# A nanobody against a gene transfer agent family protein

A site that mixes greasy and polar groups poses a double problem: a binder must cover the hydrocarbon while leaving no charge or backbone amide stranded without a partner. The target here, a gene transfer agent family protein from the Rhizobium/Agrobacterium group, offered such a mixture across helices, a strand and adjoining loops. Its partner was a 118-residue nanobody. All structures and binding effects described here were computed, and none was measured experimentally.

Target sequence: MAGHGSITLDWADGEYTFRLPLKQLEELEQRFDRSIFVITDRMATRTATSSEIREVLRLGLIGGGAKPADALPLVRKYVDERPLDENRDTAHVICLAALARVHGDGVSAGENVAELSGSTSPPSMEPQS

Starting nanobody: EVQLVESGGGLVQPGGSLRLSCAASGYTFSIVATGWYRQAPGKGREFVAAIVGGDSIYYADSVKGRFTISRDNSKNTVYLQMNSLRAEDTAVYYCAAYARGPGVKLYWGQGTQVTVSS

Computed backbone of the complex, before any changes:
């Protein structure tokens, strides 16, 4: 829950957490010479390249906590050896999660009550906004 | 199979407001993201807004501050409140749902027309 920009999905042979924090975002942007916003649009419009889809999944795994040595075999087996279309929507939602993290990095004056599970408002359920 | 039905489109004057709804129905899929896209005549489909996971929201720059996406899980419905509408917001608006399965599968609604014209 907590990691802004992380998303946990059933993928490949199990459950995996994907996240594109700044380091991985910068790697994507430098590799493809385009911003994460453009990469995300290309996922949505079916114009993303195979390399863009692959790297979003690979770097998403690494940014989500996988060691590079563990991420590589998963990408080889479940991306490189599979039809590209199987992973486009997965890559797309990983990118969307990253964009949501960037815009809602939690530093707004906002009361992100989801920050603690204990913000349970059962006692006072009023959204006082 | 997830089915998405949009409603709430229509004709409105510039500066007006509309509220779009997208009701999801069908089988028991877990939805990991939902959002709105739009397509104006002669253009490609354009991202508008999304809710990712339970609480992360992202808006396209062109609608930020004017549109608000929200969700009512008890009704399996996502909303798009559109305020301060402009002629360039004229488009067919499509609901999208990203269903959890092996990987993610994207489902689209049929679209609802929004026309902003004086």
């Amino acid at each position: 829950m907590a990691g802004h920009g992380s998303i946990t999905l059933d993928w490949a042979d199990g459950e995996y957490t994907f996240r594109l924090p700044l380091k991985q975002l910068e790697e994507l942007e430098q590799r493809f010479d385009r911003s994460i916003f453009v990469i995300t649009d290309r996922m949505a419009t079916r114009t993303a390249t195979s390399s863009e889809i692959r790297e979003v999944l690979r770097l998403g795994l690494i940014g989500g906590g996988a060691k590079p040595a563990d991420a590589l075999p998963l990408v080889r087996k479940y991306v490189d050896e599979r039809p590209l279309d199987e992973n486009r929507d997965t890559a797309h939602v990983i990118c969307l999660a990253a964009l949501a993290r960037v815009h809602g990095d939690g530093v707004s004056a906002g009361e992100n009550v989801a920050e603690l599970s204990g913000s349970t408002s059962p006692p006072s359920m009023e959204p006082q906004s | 199979e997830v089915q998405l039905v949009e409603s709430g489109g229509g004709l409105v004057q510039p500066g007006g407001s509309l509220r779009l709804s997208c009701a999801a129905s069908g089988y028991t899929f877990s939805i990991v993201a939902t959002g709105w896209y739009r397509q104006a005549p002669g253009k490609g489909r354009e991202f508008v807004a999304a809710i990712v996971g339970g609480d992360s929201i992202y808006y396209a720059d062109s609608v930020k501050g004017r549109f608000t996406i929200s969700r009512d899980n008890s009704k399996n419905t996502v909303y798009l409140q559109m305020n301060s509408l402009r002629a360039e917001d004229t488009a067919v608006y499509y609901c999208a749902a990203y269903a959890r399965g092996p990987g993610v599968k994207l489902y689209w609604g049929q679209g609802t027309q929004v026309t902003v014209s004086s």

Numbering runs sequentially along each chain rather than following an antibody scheme. Target residues are identified as such; all others belong to the nanobody, whose binding loops are CDR1, CDR2 and CDR3.

## The helical face

The first design combined Y98H, G103Y and V104E in CDR3. Y98 had hydrogen-bonded to target H92 and lain against target V93 and L96, while G103 paired backbones with target D10. V104 had nestled among target L9, D89, T90 and V93, its backbone bonding to that threonine. The replacements were predicted to impair binding severely. No reliable pose emerged; a carboxylate in a partly hydrophobic niche beside target D89 was one plausible cause.

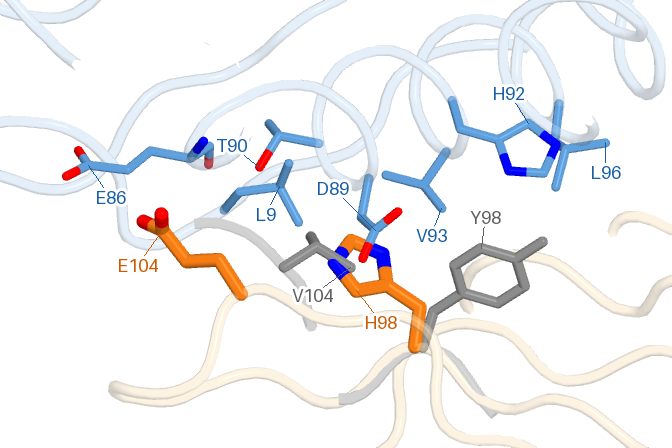
Y98H and V104E overlaid on the earlier pose near target L9, D89, H92 and V93, with old side chains gray, new ones orange and target residues blue. In every panel, a dashed line is a polar contact in that particular model; only those that persist from model to model count as bonds in the text.

A33M and S56K came next, replacing an alanine that grazed target V93 and a serine resting on target A100. Predicted binding suffered greatly. The model could not place this nanobody with confidence, perhaps because one or both longer side chains lacked room.

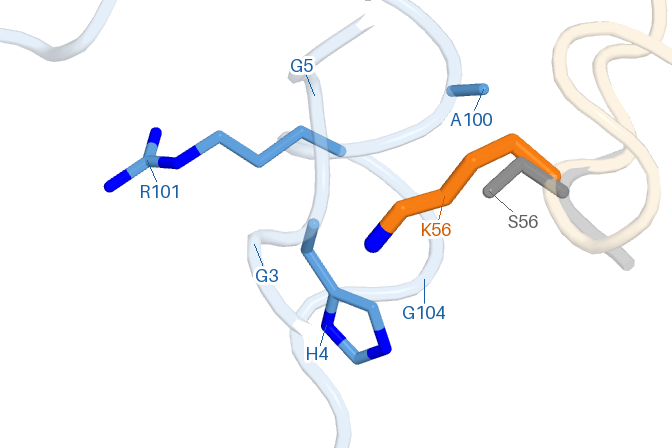
S56K overlaid on the earlier pose near target A100 and R101.

D55E altered a residue that only brushed target A114, and V104M accompanied it in the niche between target L9 and V93. This pair was predicted to impair binding sharply, and its pose was uncertain. Methionine is also hydrophobic, so the niche may have required a compact shape as well.

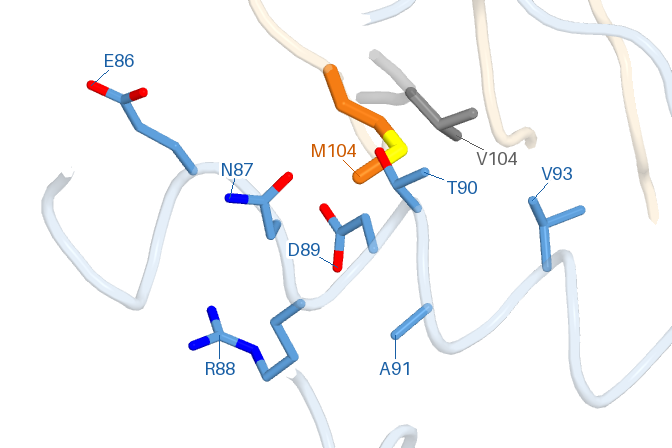
V104M overlaid on the earlier pose near target D89, T90 and V93.

Another design joined I57V, at a faint contact with target A100, to Y98L and V104R, whose original residues flanked target V93. A large impairment of binding was predicted. With no dependable pose the cause remained open, although arginine seemed long and polar for the valine's place.

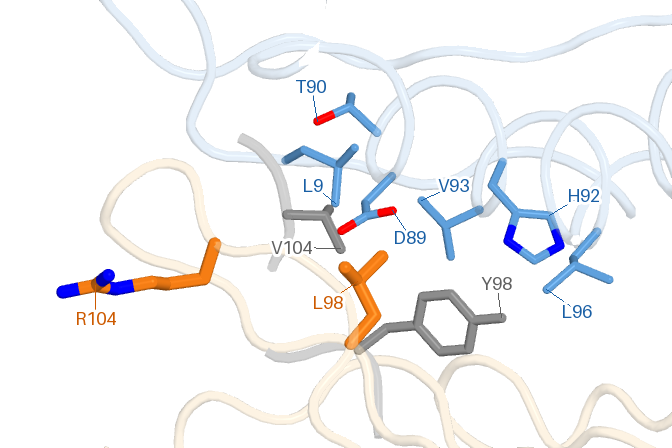
V104R and Y98L overlaid on the earlier pose near target L9, D89, H92 and V93.

## The acidic residues and the CDR2 patch

G103K and L106E replaced the glycine paired with target D10 and a leucine that leaned on target D89 and bonded to it through the backbone. Binding was predicted to be much weaker. In a shifted pose, K103 lost the backbone pairing and V104 its bond to target T90. E106 kept its backbone bond but brought negative charge close to target D89, suggesting repulsion.

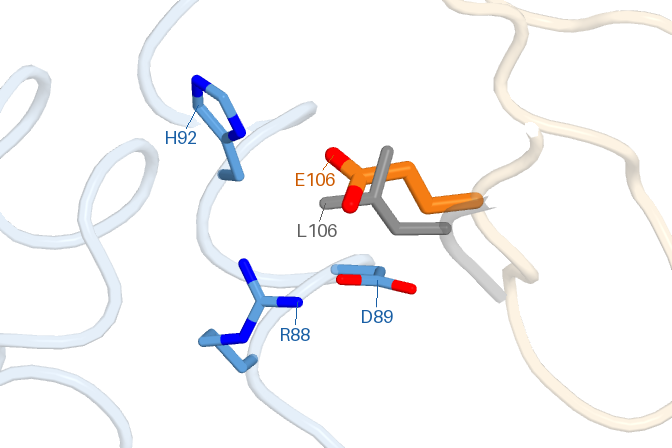
L106E beside target R88, D89 and H92.

Y58D, R100I and G101S were tried together. Y58 had covered target F37, L99 and A100; R100 had rested on target D10, which G101 skimmed. The model predicted a heavy loss of binding. The nanobody sat differently, with D58 no longer reaching target F37 and neither I100 nor S101 holding a steady contact. Aspartate was probably a poor substitute for a ring on this hydrophobic patch.

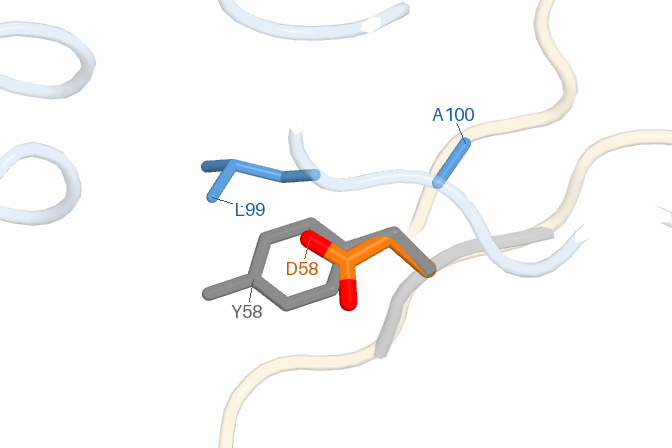
Y58D near target L99 and A100, with the old binder overlaid on the new pose.

The next design carried V52T, D55Q and V104D. V52 had lain on target L96 and A97, D55 at the fringe by target A114, and V104 in its niche. These replacements, too, were predicted to impair binding greatly. No trustworthy pose resulted, possibly because both valine contacts had been made more polar.

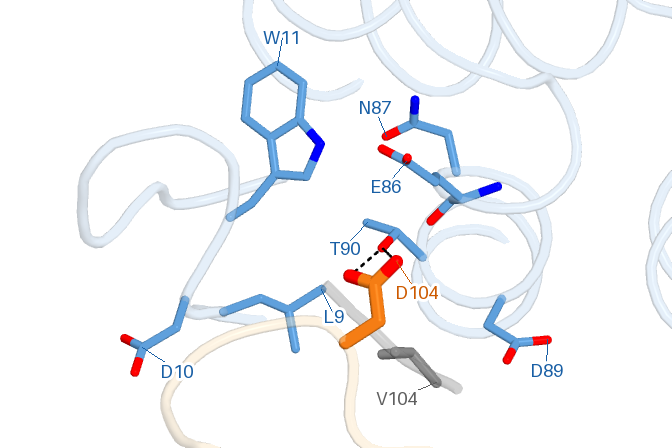
V104D among target L9, D10, D89 and T90.

## Between helix and strand

S56N, Y98L and R100Q changed the residues touching target A100, H92 and D10, respectively. Together they were predicted to improve binding, and all three were carried forward. Q100 hydrogen-bonded to the backbone of target D10, a plausible source of the gain, since an amide suits an exposed strand edge. L98 lay against target D89, H92 and V93 without tyrosine's hydrogen bond, and N56 only grazed target A100. The pose shifted, costing G103 its backbone pairing. Y98L had also appeared in the design containing V104R, so that earlier loss probably owed more to its companions.

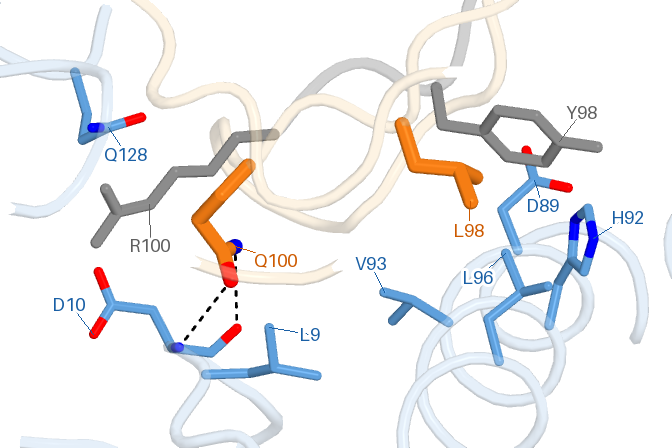
Y98L and R100Q near target L9, D10, D89, H92 and V93.

On this new background, Y58Q, V104H and L106H replaced the ring over target F37, the valine beside target L9 and the leucine bonded to target D89. Predicted binding fell far below that of the best design so far. The pose was unresolved, and making three hydrophobic positions more polar at once may have been too costly.

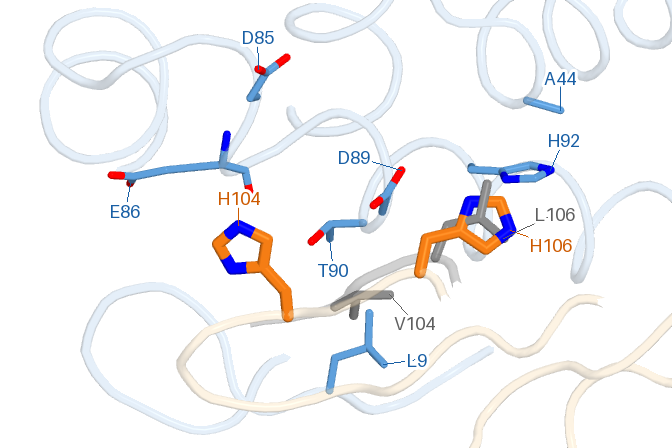
V104H and L106H overlaid on the earlier pose near target L9, D89, T90 and H92.

L98W was paired with P102N. The leucine had touched target D89, H92 and V93, whereas the proline had scarcely reached target D10. The pair was predicted to improve binding and was kept. As the pose adjusted, W98 restored the hydrogen bond to target H92 and the contact with target L96, consistent with an indole offering both a donor and a broad face. N102 met target W11 and bonded to the backbone of target A12. Either replacement could have supplied the gain.

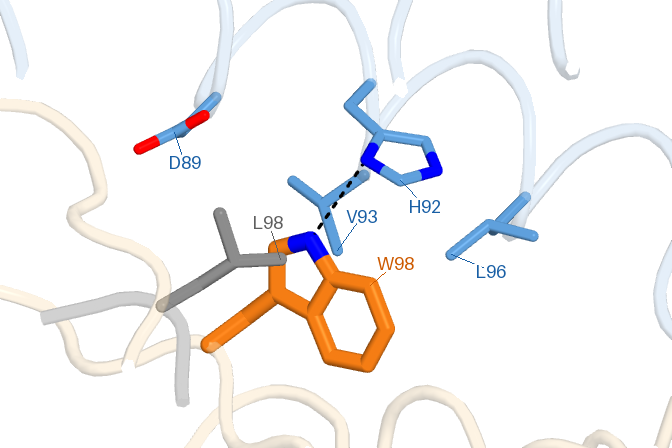
L98W against target D89, H92, V93 and L96.

S30I, G54E and Q100N followed. S30 had no steady contact, G54 brushed target V113, and Q100 lay along target L9 and D10, bonding to the latter's backbone. Improved binding was predicted, making this the best design so far. The pose moved, but N100 kept the glutamine's contacts and neither I30 nor E54 engaged the target steadily. The contacts therefore did not explain the gain.

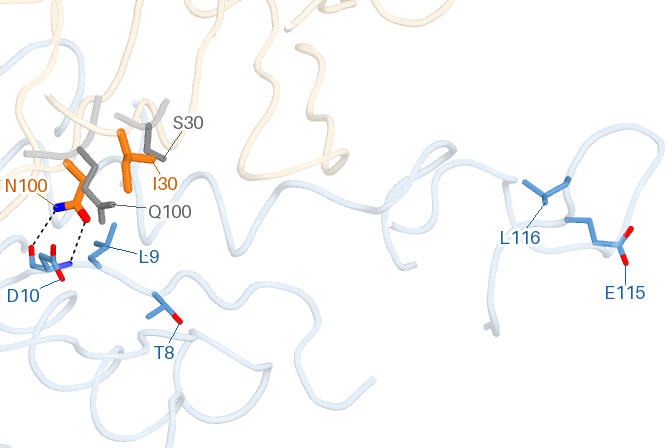
Q100N and S30I, shown with target T8, L9, D10, E115 and L116.

## The flanks of CDR1 and CDR3

V32T, G101I and L106F replaced a valine on target I7 and L9, a glycine skimming target D10 and the leucine on target D89. The combination was predicted to impair binding substantially. T32 lost target I7, I101 found no steady partner, and F106 touched target D89 without the backbone bond. In the shifted pose, N102 lost its bond to target A12, and the G103 pairing with target D10, regained earlier, broke again. CDR3 appeared to have slipped along the strand.

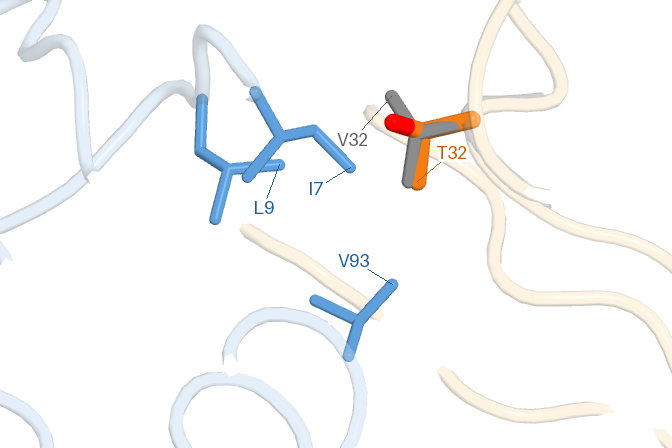
V32T near target I7, L9 and V93, with the old binder overlaid on the new pose.

V32I and N100H changed the valine on target I7 and L9 and the asparagine bonded to target D10. They were predicted to impair binding, though less drastically. H100 preserved the asparagine's contacts, while I32 exchanged target L9 for target V93 as the pose shifted. The larger side chains may have fitted less well, but their effects could not be separated.

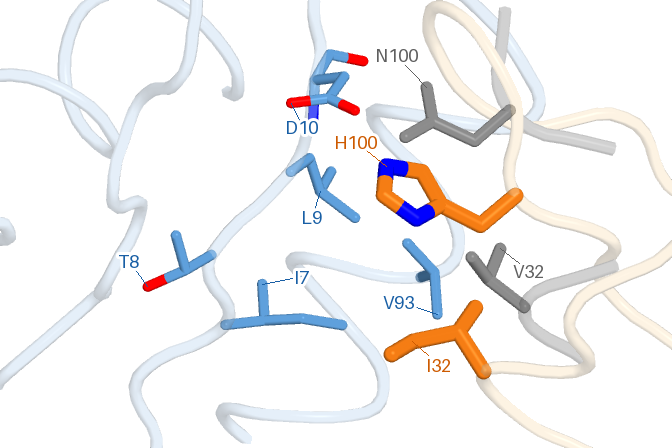
N100H and V32I near target I7, L9, D10 and V93.

W98R and G101S removed the indole spanning target H92, V93 and L96 and the glycine near target D10. For this design the predicted impairment was severe. No convincing pose was found; arginine probably covered the helix poorly, although G101S had also featured in an earlier loss.

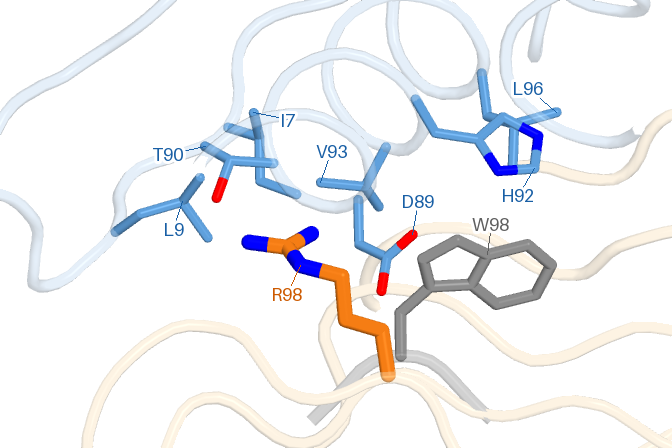
W98R overlaid on the earlier pose near target H92, V93 and L96.

A33N, N100D and L106I altered a faint contact with target V93, the amide bonded to target D10 and the leucine against target D89. Binding was predicted to deteriorate greatly. The pose could not be established, but aspartate lacks asparagine's side-chain donor and might have been repelled by target D10.

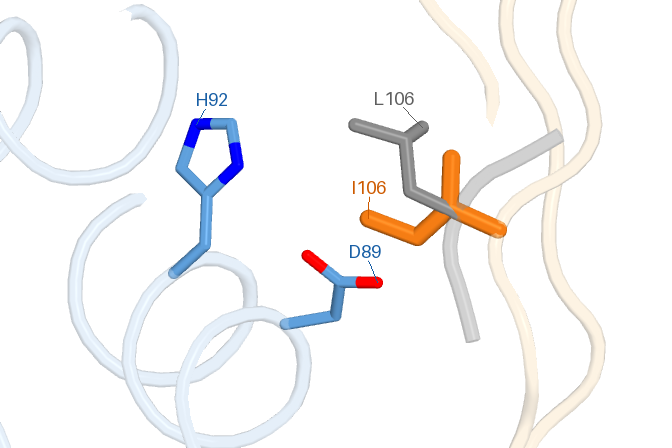
L106I overlaid on the earlier pose near target D89 and H92.

## What the target wants

The best design overall carried S30I, G54E, S56N, Y98W, R100N and P102N. It was predicted to bind far better than the starting nanobody, with a confidently modelled interface.

Final nanobody: EVQLVESGGGLVQPGGSLRLSCAASGYTFIIVATGWYRQAPGKGREFVAAIVGEDNIYYADSVKGRFTISRDNSKNTVYLQMNSLRAEDTAVYYCAAWANGNGVKLYWGQGTQVTVSS

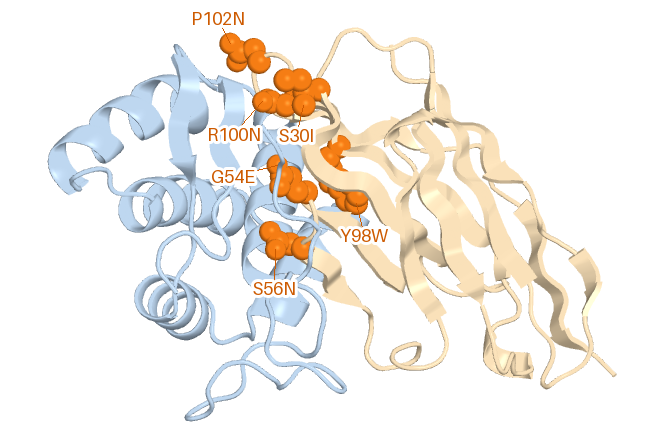
The final complex, with the target pale blue, the binder pale orange and side chains differing from the start as orange spheres.

On the helical face, the predictions favored an aromatic hydrogen-bond donor at position 98, with tryptophan covering target H92, V93 and L96 and framework Y37 also bonding to that histidine. V52 and Y58 covered the hydrophobic patch around target L96 and A100, and I57 paired backbones with target R101. Along the strand, they favored neutral amides at 100 and 102, bonding to the backbones of target D10 and A12, with glycine at 103 and valine at 32.

They also favored retaining compact, hydrophobic V104 and the L106 contact with target D89. Every design that changed either was predicted to bind far worse, although no replacement was tested alone. On this evidence, a binder should avoid acidic side chains near target D10 and D89, charge on the hydrophobic patches, and added bulk at 101, 103 or 104.